Interviewer: A phenylalanine sits on a helix of the target, amid a site made of helices, strands and loops. The target is a DUF2288 domain-containing protein from Pseudomonadota, and the design is a 72-residue minibinder.

Target: MQPIDPQADSQPDMDPLELERVKLNQETARIAWTELQRFFAQGTVIWVSADLDLVEMGQRFTRDDAQGVAAEMERGAIARVGDDQARAWLQADASLWALVVRPWILVQE

Starting design: PPPQKPEEERGEYYENFFNIPPEETLRAARARLEREGPKEGQIATLELIIEMAEEIGDYEILEKYLEIYFAQ

The predicted pose of the binder on its target:
């Protein structure tokens, strides 16, 4: 048996974009809003419309696609979470899909 | 569309990321209250300040922000 090649073990027929997507999907979690309030205080929570793919948006943030992110904010498909939304989620005892792309937390209902 | 993995799975990485001391949260929430304009209408921020002050046991801050909160 040949020695294990570290690159061979990490390359099971996946294209790099799909590998990145799989990693981000595995890092996505259902989180209670009460656990996210600490980051809301910091101003780093981004709401993502249900019409968008949360992981694809995470890929844009990971790749620093500032123009793509700005376009989605301009059309209202993503936005920083404000006080009114935070209050509504707290009153509803909401849980959200959350994806961390430092320093941001992307959330989707 | 929603993420493609089962609900309630989250990695050890996220558990470490979410471990923020309540003192840091309180400082950030008080700063947010000042930064975001009039304290009126910042109900969620005020509630967070009150919760963190209570958790820490800082009753001077708790009393101050309860007064502001109930003046709404």
């Amino acid at each position: 048996m040949q020695p294990i090649d570290p690159q061979a073990d990490s390359q099971p027929d996946m294209d790099p974009l799909e590998l990145e997507r799989v990693k981000l999907n595995q890092e996505t979690a259902r989180i209670a809003w009460t656990e996210l309030q600490r980051f809301f205080a910091q101003g780093t929570v981004i709401w993502v419309s249900a019409d968008l793919d949360l992981v694809e948006m995470g890929q844009r943030f990971t790749r620093d696609d500032a123009q793509g992110v700005a376009a989605e904010m301009e059309r209202g498909a993503i936005a920083r979470v404000g006080d009114d939304q935070a209050r509504a989620w707290l009153q509803a005892d909401a849980s959200l899909w959350a994806l961390v792309v430092r320093p941001w937390i992307l959330v989707q209902e | 569309p929603p993420p493609q993995k089962p609900e309630e799975e989250r990695g050890e990485y996220y558990e470490n990321f979410f471990n923020i001391p309540p003192e840091e949260t309180l400082r950030a929430a008080r700063a947010r209250l000042e930064r975001e304009g009039p304290k009126e209408g910042q109900i969620a921020t005020l509630e967070l300040i009150i919760e963190m002050a209570e958790e820490i046991g800082d009753y001077e801050i708790l009393e101050k922000y309860l007064e502001i909160y109930f003046a709404q």

How do the two meet?

Designer: That phenylalanine is the target's F39. Binder helix 1 lies against it and the nearby strands, helix 2 follows target residues R38 to A41, and helix 3 begins at the target's D83. Every structure here is computed, and every verdict on binding is read from those models without any measurement. Each mutant carries substitutions in the binder and is compared with the incumbent, the best design so far.

Interviewer: What does R35→K do in helix 2?

Designer: It is expected to hurt badly. R35 only grazes the target's A41 and Q42, yet with lysine the binder cannot be placed reliably. The positive charge is conserved, and such light contacts do not explain so large a loss.

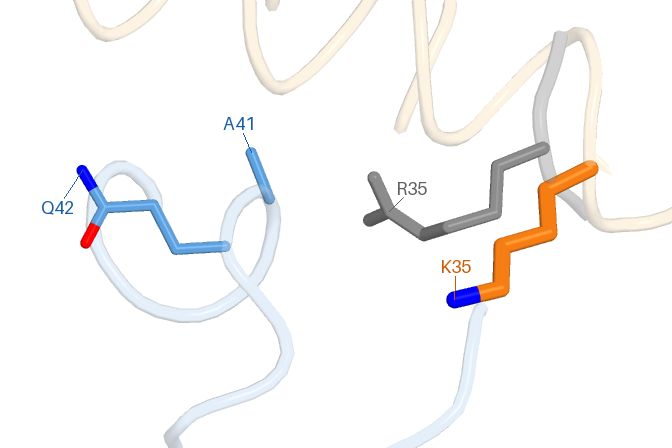
R35→K beside target A41 and Q42, with the old side chain gray, the new one orange and target residues blue. In every panel, a dashed line is a polar contact in that particular model; a bond that most other predictions lack is treated as absent in the text.

Interviewer: And the loop substitutions K5→P and I20→K?

Designer: This mutant is expected to be a much weaker binder, with no dependable pose. K5 hydrogen-bonds to the target backbone at Q26 and T28, while I20 rests against the target's R38 and F39. Proline cannot donate hydrogen bonds, and lysine would bring positive charge near R38, so either could be responsible.

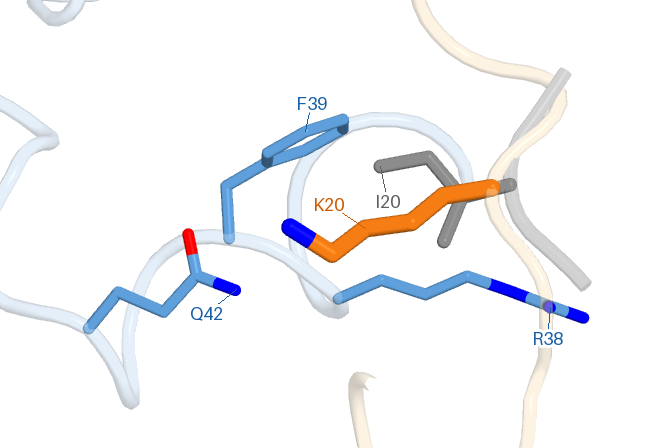
I20→K with target R38, F39 and Q42.

Interviewer: What about R32→N in helix 2?

Designer: It is expected to hurt greatly. R32 lies along the target's F40 and A41 and hydrogen-bonds to the backbone of F40. Asparagine is probably too short to reach, though the mutant's placement is too uncertain to confirm that.

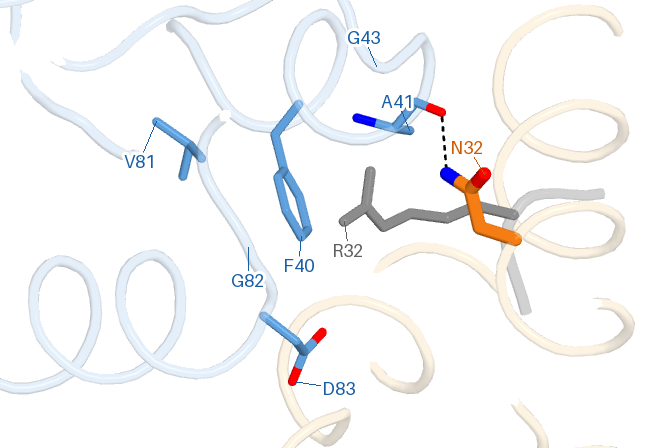
R32→N with target F40, A41, V81 and D83.

Interviewer: Suppose E7→V in the opening loop comes with F17→L in helix 1?

Designer: A weaker binder is expected, and its position is unresolved. E7 merely brushes the target's R30, whereas F17 nestles among target F39, V100, R102 and I105. Losing the broad aromatic ring seems the likelier cause, but the effects are not separated.

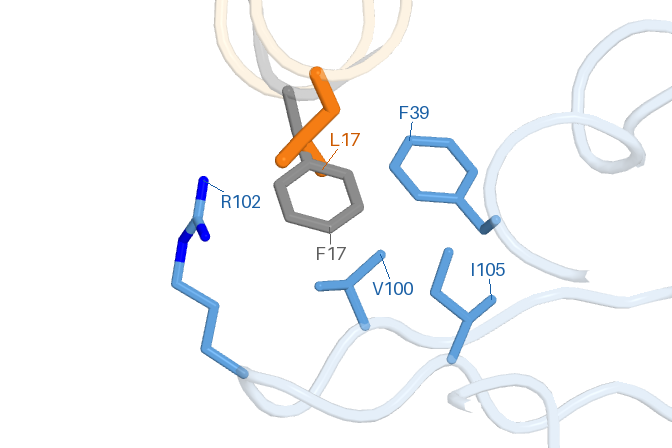
F17→L with target F39, V100, R102 and I105.

Interviewer: How do Y14→H and N16→D fare in helix 1?

Designer: Together they are expected to help, and this mutant becomes the incumbent. H14 keeps the tyrosine's contact with target V100 but gives up E27 and A29. Where N16 has no lasting partner, D16 forms a salt bridge with the target's R102. The binder's R32 also gains a hydrogen bond to the backbone of target V81. The charge pairing is a plausible reason, though neither substitution can take sole credit.

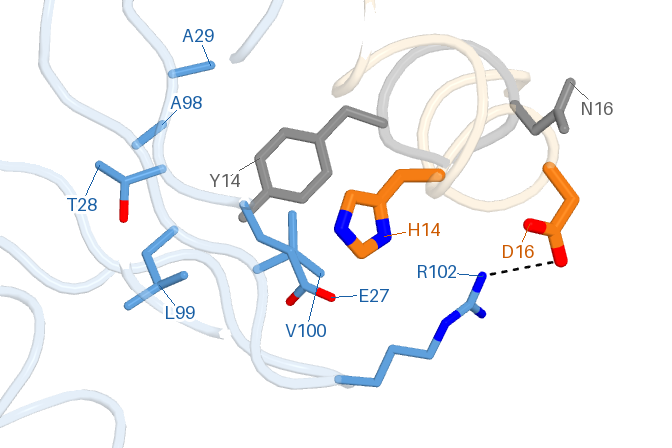
Y14→H and N16→D with target E27, A29, V100 and R102.

Interviewer: What follows from D16→E with T45→V in helix 3?

Designer: The pair is expected to hurt severely. Glutamate keeps the charge but loses the bridge to target R102. T45 hydrogen-bonds to target D83 through both backbone and side chain, while valine, similar in shape but lacking the hydroxyl, touches target F40 instead. A new salt bridge from binder E47 to target R87 apparently cannot compensate.

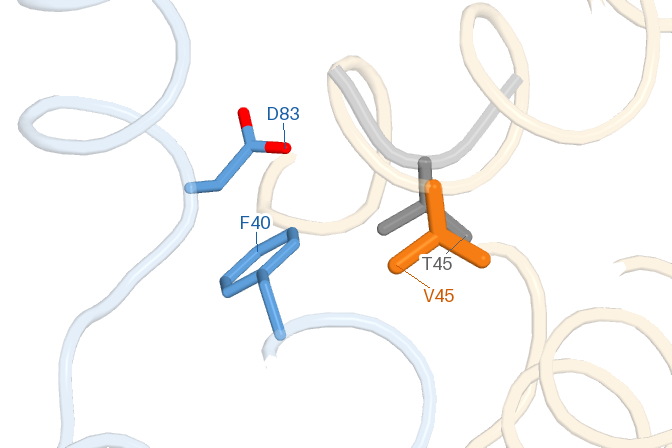
T45→V with target F40 and D83.

Interviewer: And F17→I on its own?

Designer: That is expected to give a weaker binder. Isoleucine still meets the target's F39 and V100 but no longer reaches R102 or P103, and the binder shifts. Hydrophobic character alone seems insufficient here, as the flat ring spans more of the surface than a branched side chain does.

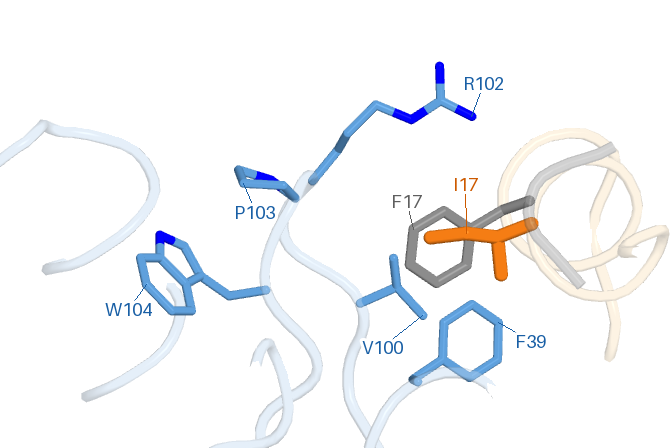
F17→I with target F39, V100, R102 and P103.

Interviewer: What of E36→W and Q42→Y, between helices 2 and 3?

Designer: They are expected to hurt considerably. E36 has no regular partner, and the binder's Q42 leans on the target's D83. With both aromatics present, no trustworthy pose emerges. Their bulk might disturb the loop leading into helix 3, but that is conjecture.

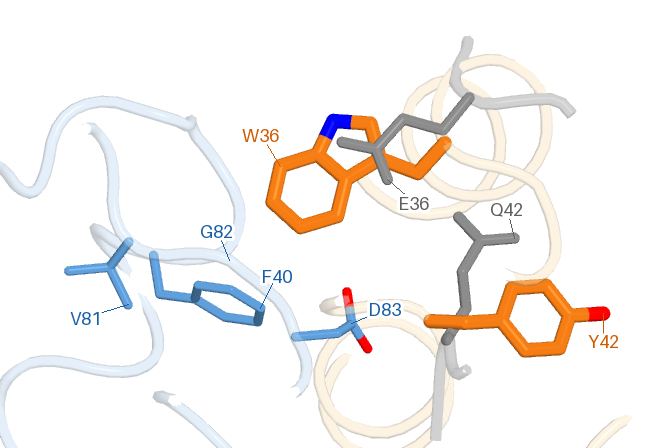
E36→W and Q42→Y, laid onto the incumbent's pose, with target F40, V81, G82 and D83.

Interviewer: How about pairing D16→E with F18→L in helix 1?

Designer: A far weaker binder is expected. E16 again misses the target's R102. F18 sits among target I31, F39, V100 and I105, and its backbone hydrogen-bonds to target R38. Leucine keeps I31 and F39 and picks up the target's L36, but loses the rest. This mutant alone cannot tell us which loss matters more.

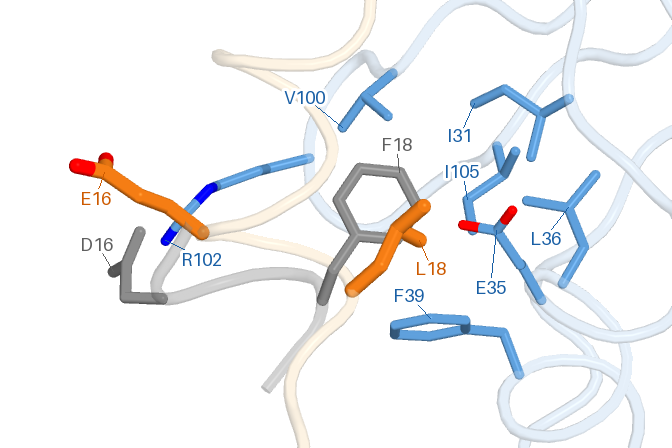
F18→L and D16→E with target I31, L36, F39, V100, R102 and I105.

Interviewer: What happens with F17→D plus A44→F in helix 3?

Designer: The combination is expected to hurt. D17 trades the ring's packing for a salt bridge with target R102, while binder D16 loses its own bridge and the pose moves. F44 keeps the alanine's contacts and adds the target's Q37 and L90. That wider reach might offset some damage or add to it.

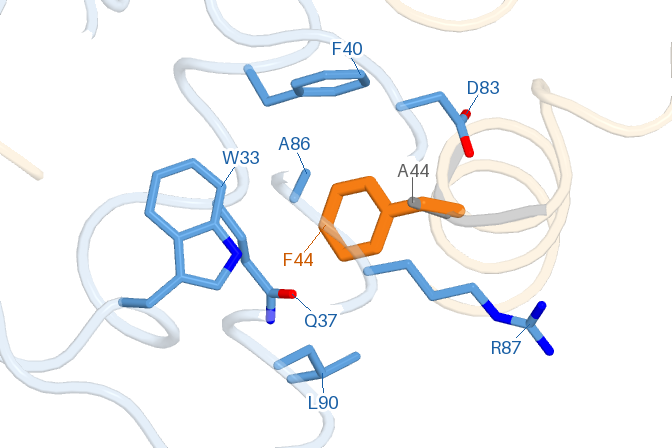
A44→F with target Q37, F40, D83, A86, R87 and L90.

Interviewer: And H14→Y, restoring the tyrosine, alongside A44→S?

Designer: This is expected to be a much weaker binder, without a credible placement. In the incumbent, H14 touches target V100, and A44 tucks against target F40, D83, A86 and R87. A polar hydroxyl may suit that snug spot poorly, but the reversion could also contribute.

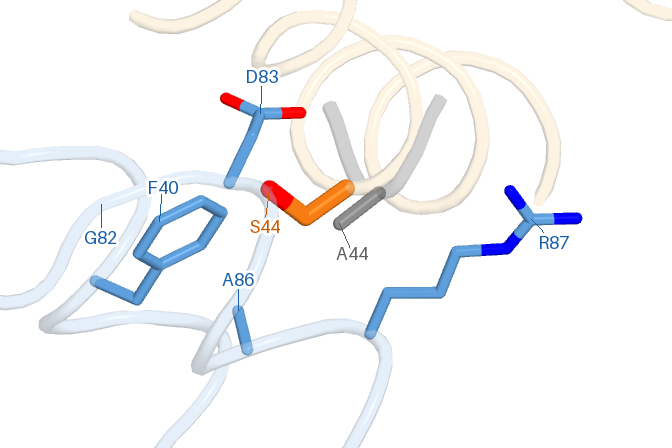
A44→S, laid onto the incumbent's pose, with target F40, D83, A86 and R87.

Interviewer: What do P1→L at the amino terminus and I20→R do?

Designer: They are expected to hurt. L1 finds a new contact with the target's W97, while R20 keeps target F39 but loses R38. Like the earlier lysine, arginine may be unwelcome beside that positive residue, although neither substitution at position 20 appears alone.

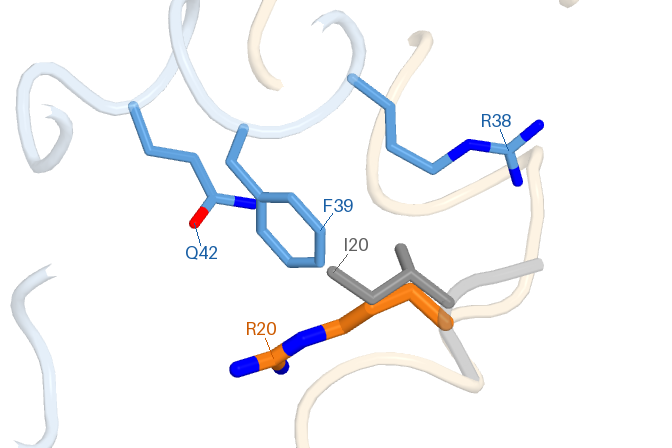
I20→R with target R38, F39 and Q42.

Interviewer: Take E24→D in helix 2 with Q42→S. What is the prediction?

Designer: Shortening both is expected to hurt a great deal. D24 loses a faint contact with the target's Q42, and the binder's S42 only skims target D83. The backbone hydrogen bonds from binder I43 and A44 to D83 also disappear, which suggests that the start of helix 3 is less well seated.

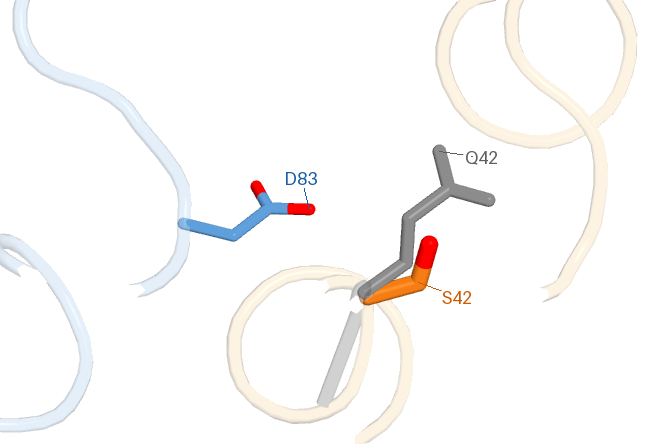
Binder Q42→S with target D83.

Interviewer: What does F18→L do by itself?

Designer: Even alone, it is expected to make a far weaker binder. Of the phenylalanine's target partners, leucine retains only F39, and the bridge from binder D16 to target R102 goes too. The ring probably fills this hydrophobic patch in a way that also positions the rest of helix 1.

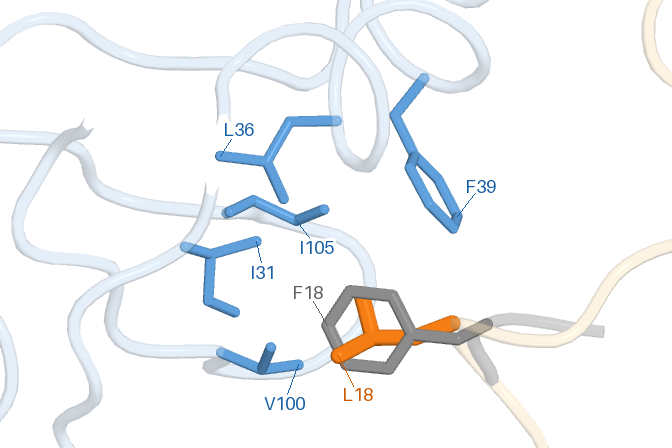
F18→L with target I31, L36, F39, V100 and I105.

Interviewer: How about K5→R with F70→L in helix 4?

Designer: This mutant is expected to be a stronger binder, so both substitutions carry forward. K5 touches the target's Q26, whereas R5 has no persistent partner, and position 70 has none before or after. Binder R10 also loses contact with target A29. The contacts leave the gain unexplained.

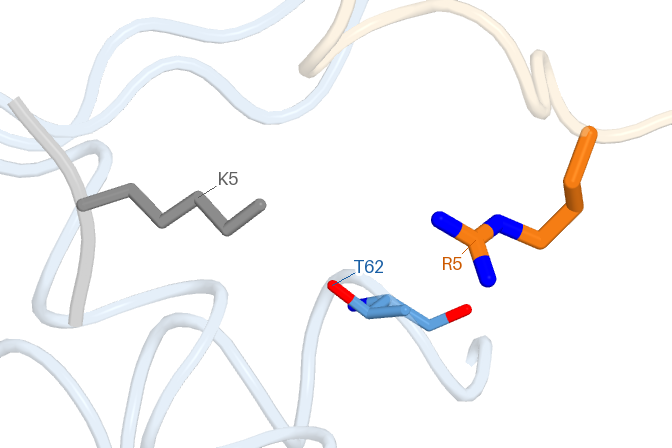
K5→R with target T62, the old binder laid onto the new pose.

Interviewer: And K64→E, also in helix 4?

Designer: The charge reversal is expected to help, and it joins the incumbent. Neither side chain holds a contact with the target, although binder Y13 gains a hydrogen bond to target E27. Any effect is presumably indirect, perhaps through the binder's fold or overall charge.

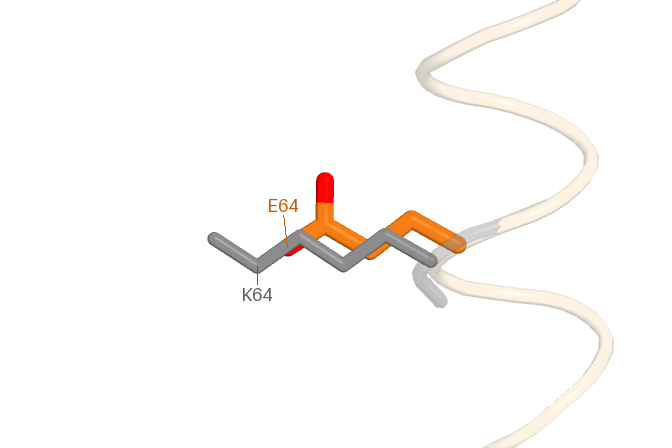
K64→E, with no target residue near enough to be drawn.

Interviewer: What comes of F18→K with I43→T in helix 3?

Designer: A much weaker binder is expected. Lysine abandons the hydrophobic patch that F18 fills, where burying a charge would be costly. T43 still touches the target's R87 but loses the backbone hydrogen bond to target D83, and the binder changes position. Both regions suffer, so the blame cannot be divided.

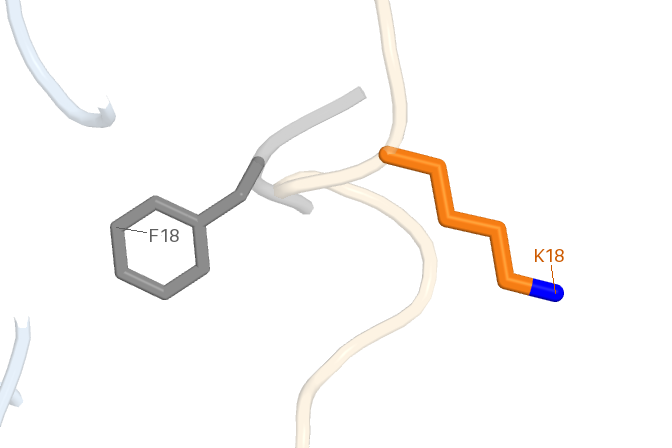
F18→K, the old binder laid onto the new pose, with no target residue near enough to be drawn.

Interviewer: What about A44→Y alone?

Designer: It is expected to hurt badly. Tyrosine keeps the alanine's contacts, hydrogen-bonds to the target's W33 and Q37, and reaches its F40 and L90. Meanwhile, binder Y13, F18 and I43 lose their hydrogen bonds to the target, and binder E36 comes close to the like-charged target D83. The large ring seems to gain local contacts at the expense of the overall fit.

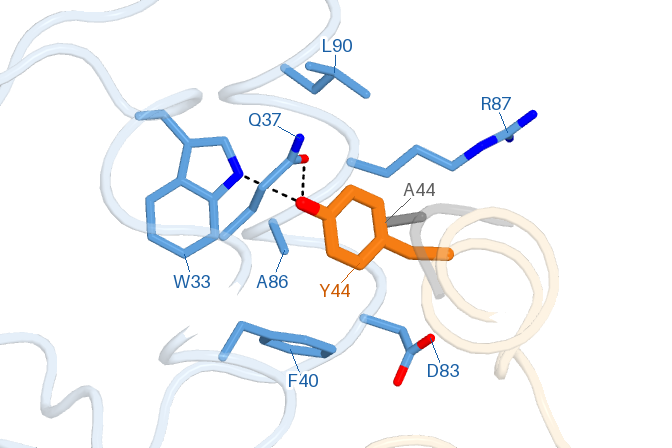
A44→Y with target W33, Q37, F40, D83 and L90.

Interviewer: And P1→S with A28→F in helix 2?

Designer: That mutant is expected to be a far weaker binder. Position 1 stays unengaged, and F28 meets the same target residues as alanine, A41 and Q42. The backbone hydrogen bond to target R38 passes from binder F18 to I20, and binder Y13 loses its bond to target E27. Extra bulk may nudge the interface, though A28→F is not isolated.

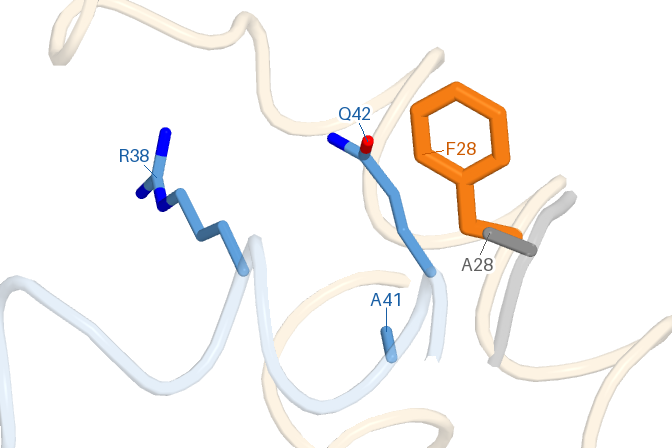
A28→F with target R38, A41 and Q42.

Interviewer: Which design comes out best overall?

Designer: The one carrying K5→R, Y14→H, N16→D, K64→E and F70→L. It is expected to be a much stronger binder than the starting design, and its interface is predicted with confidence.

Final design: PPPQRPEEERGEYHEDFFNIPPEETLRAARARLEREGPKEGQIATLELIIEMAEEIGDYEILEEYLEIYLAQ

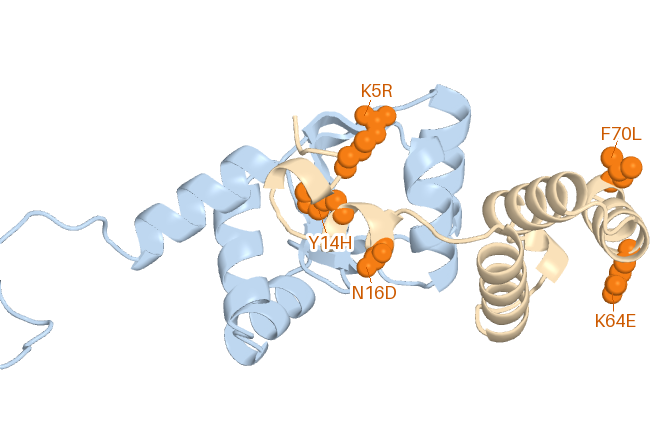
The whole final complex, with the target pale blue, the binder pale orange and side chains that differ from the start as orange spheres.

Interviewer: So what does this target want from a binder?

Designer: The predictions favor phenylalanines at binder positions 17 and 18, covering the target's F39, V100 and I105, with hydrophobic I20 beside target R38. They favor arginine at binder position 32, long enough to reach the target backbone at F40 and V81, and at 35 for less obvious reasons. At the start of helix 3, the backbone of residues 43 to 45 and the T45 hydroxyl hydrogen-bond to the target's D83. Alanine appears to suit binder positions 28 and 44, and glutamine position 42.

H14 with D16 is favored as a pair, although the bridge to target R102 is not among the final design's steady contacts. R5 with L70, and E64, are expected to help without engaging the target directly.

The predictions argue most clearly against swapping either of those phenylalanines for a smaller aliphatic residue, shortening R32 or R35, or putting tyrosine at 44. More tentatively, from paired substitutions, they discourage charge at 17 or 18, positive charge at 20, bulk at 28 and removing the hydroxyl at 45.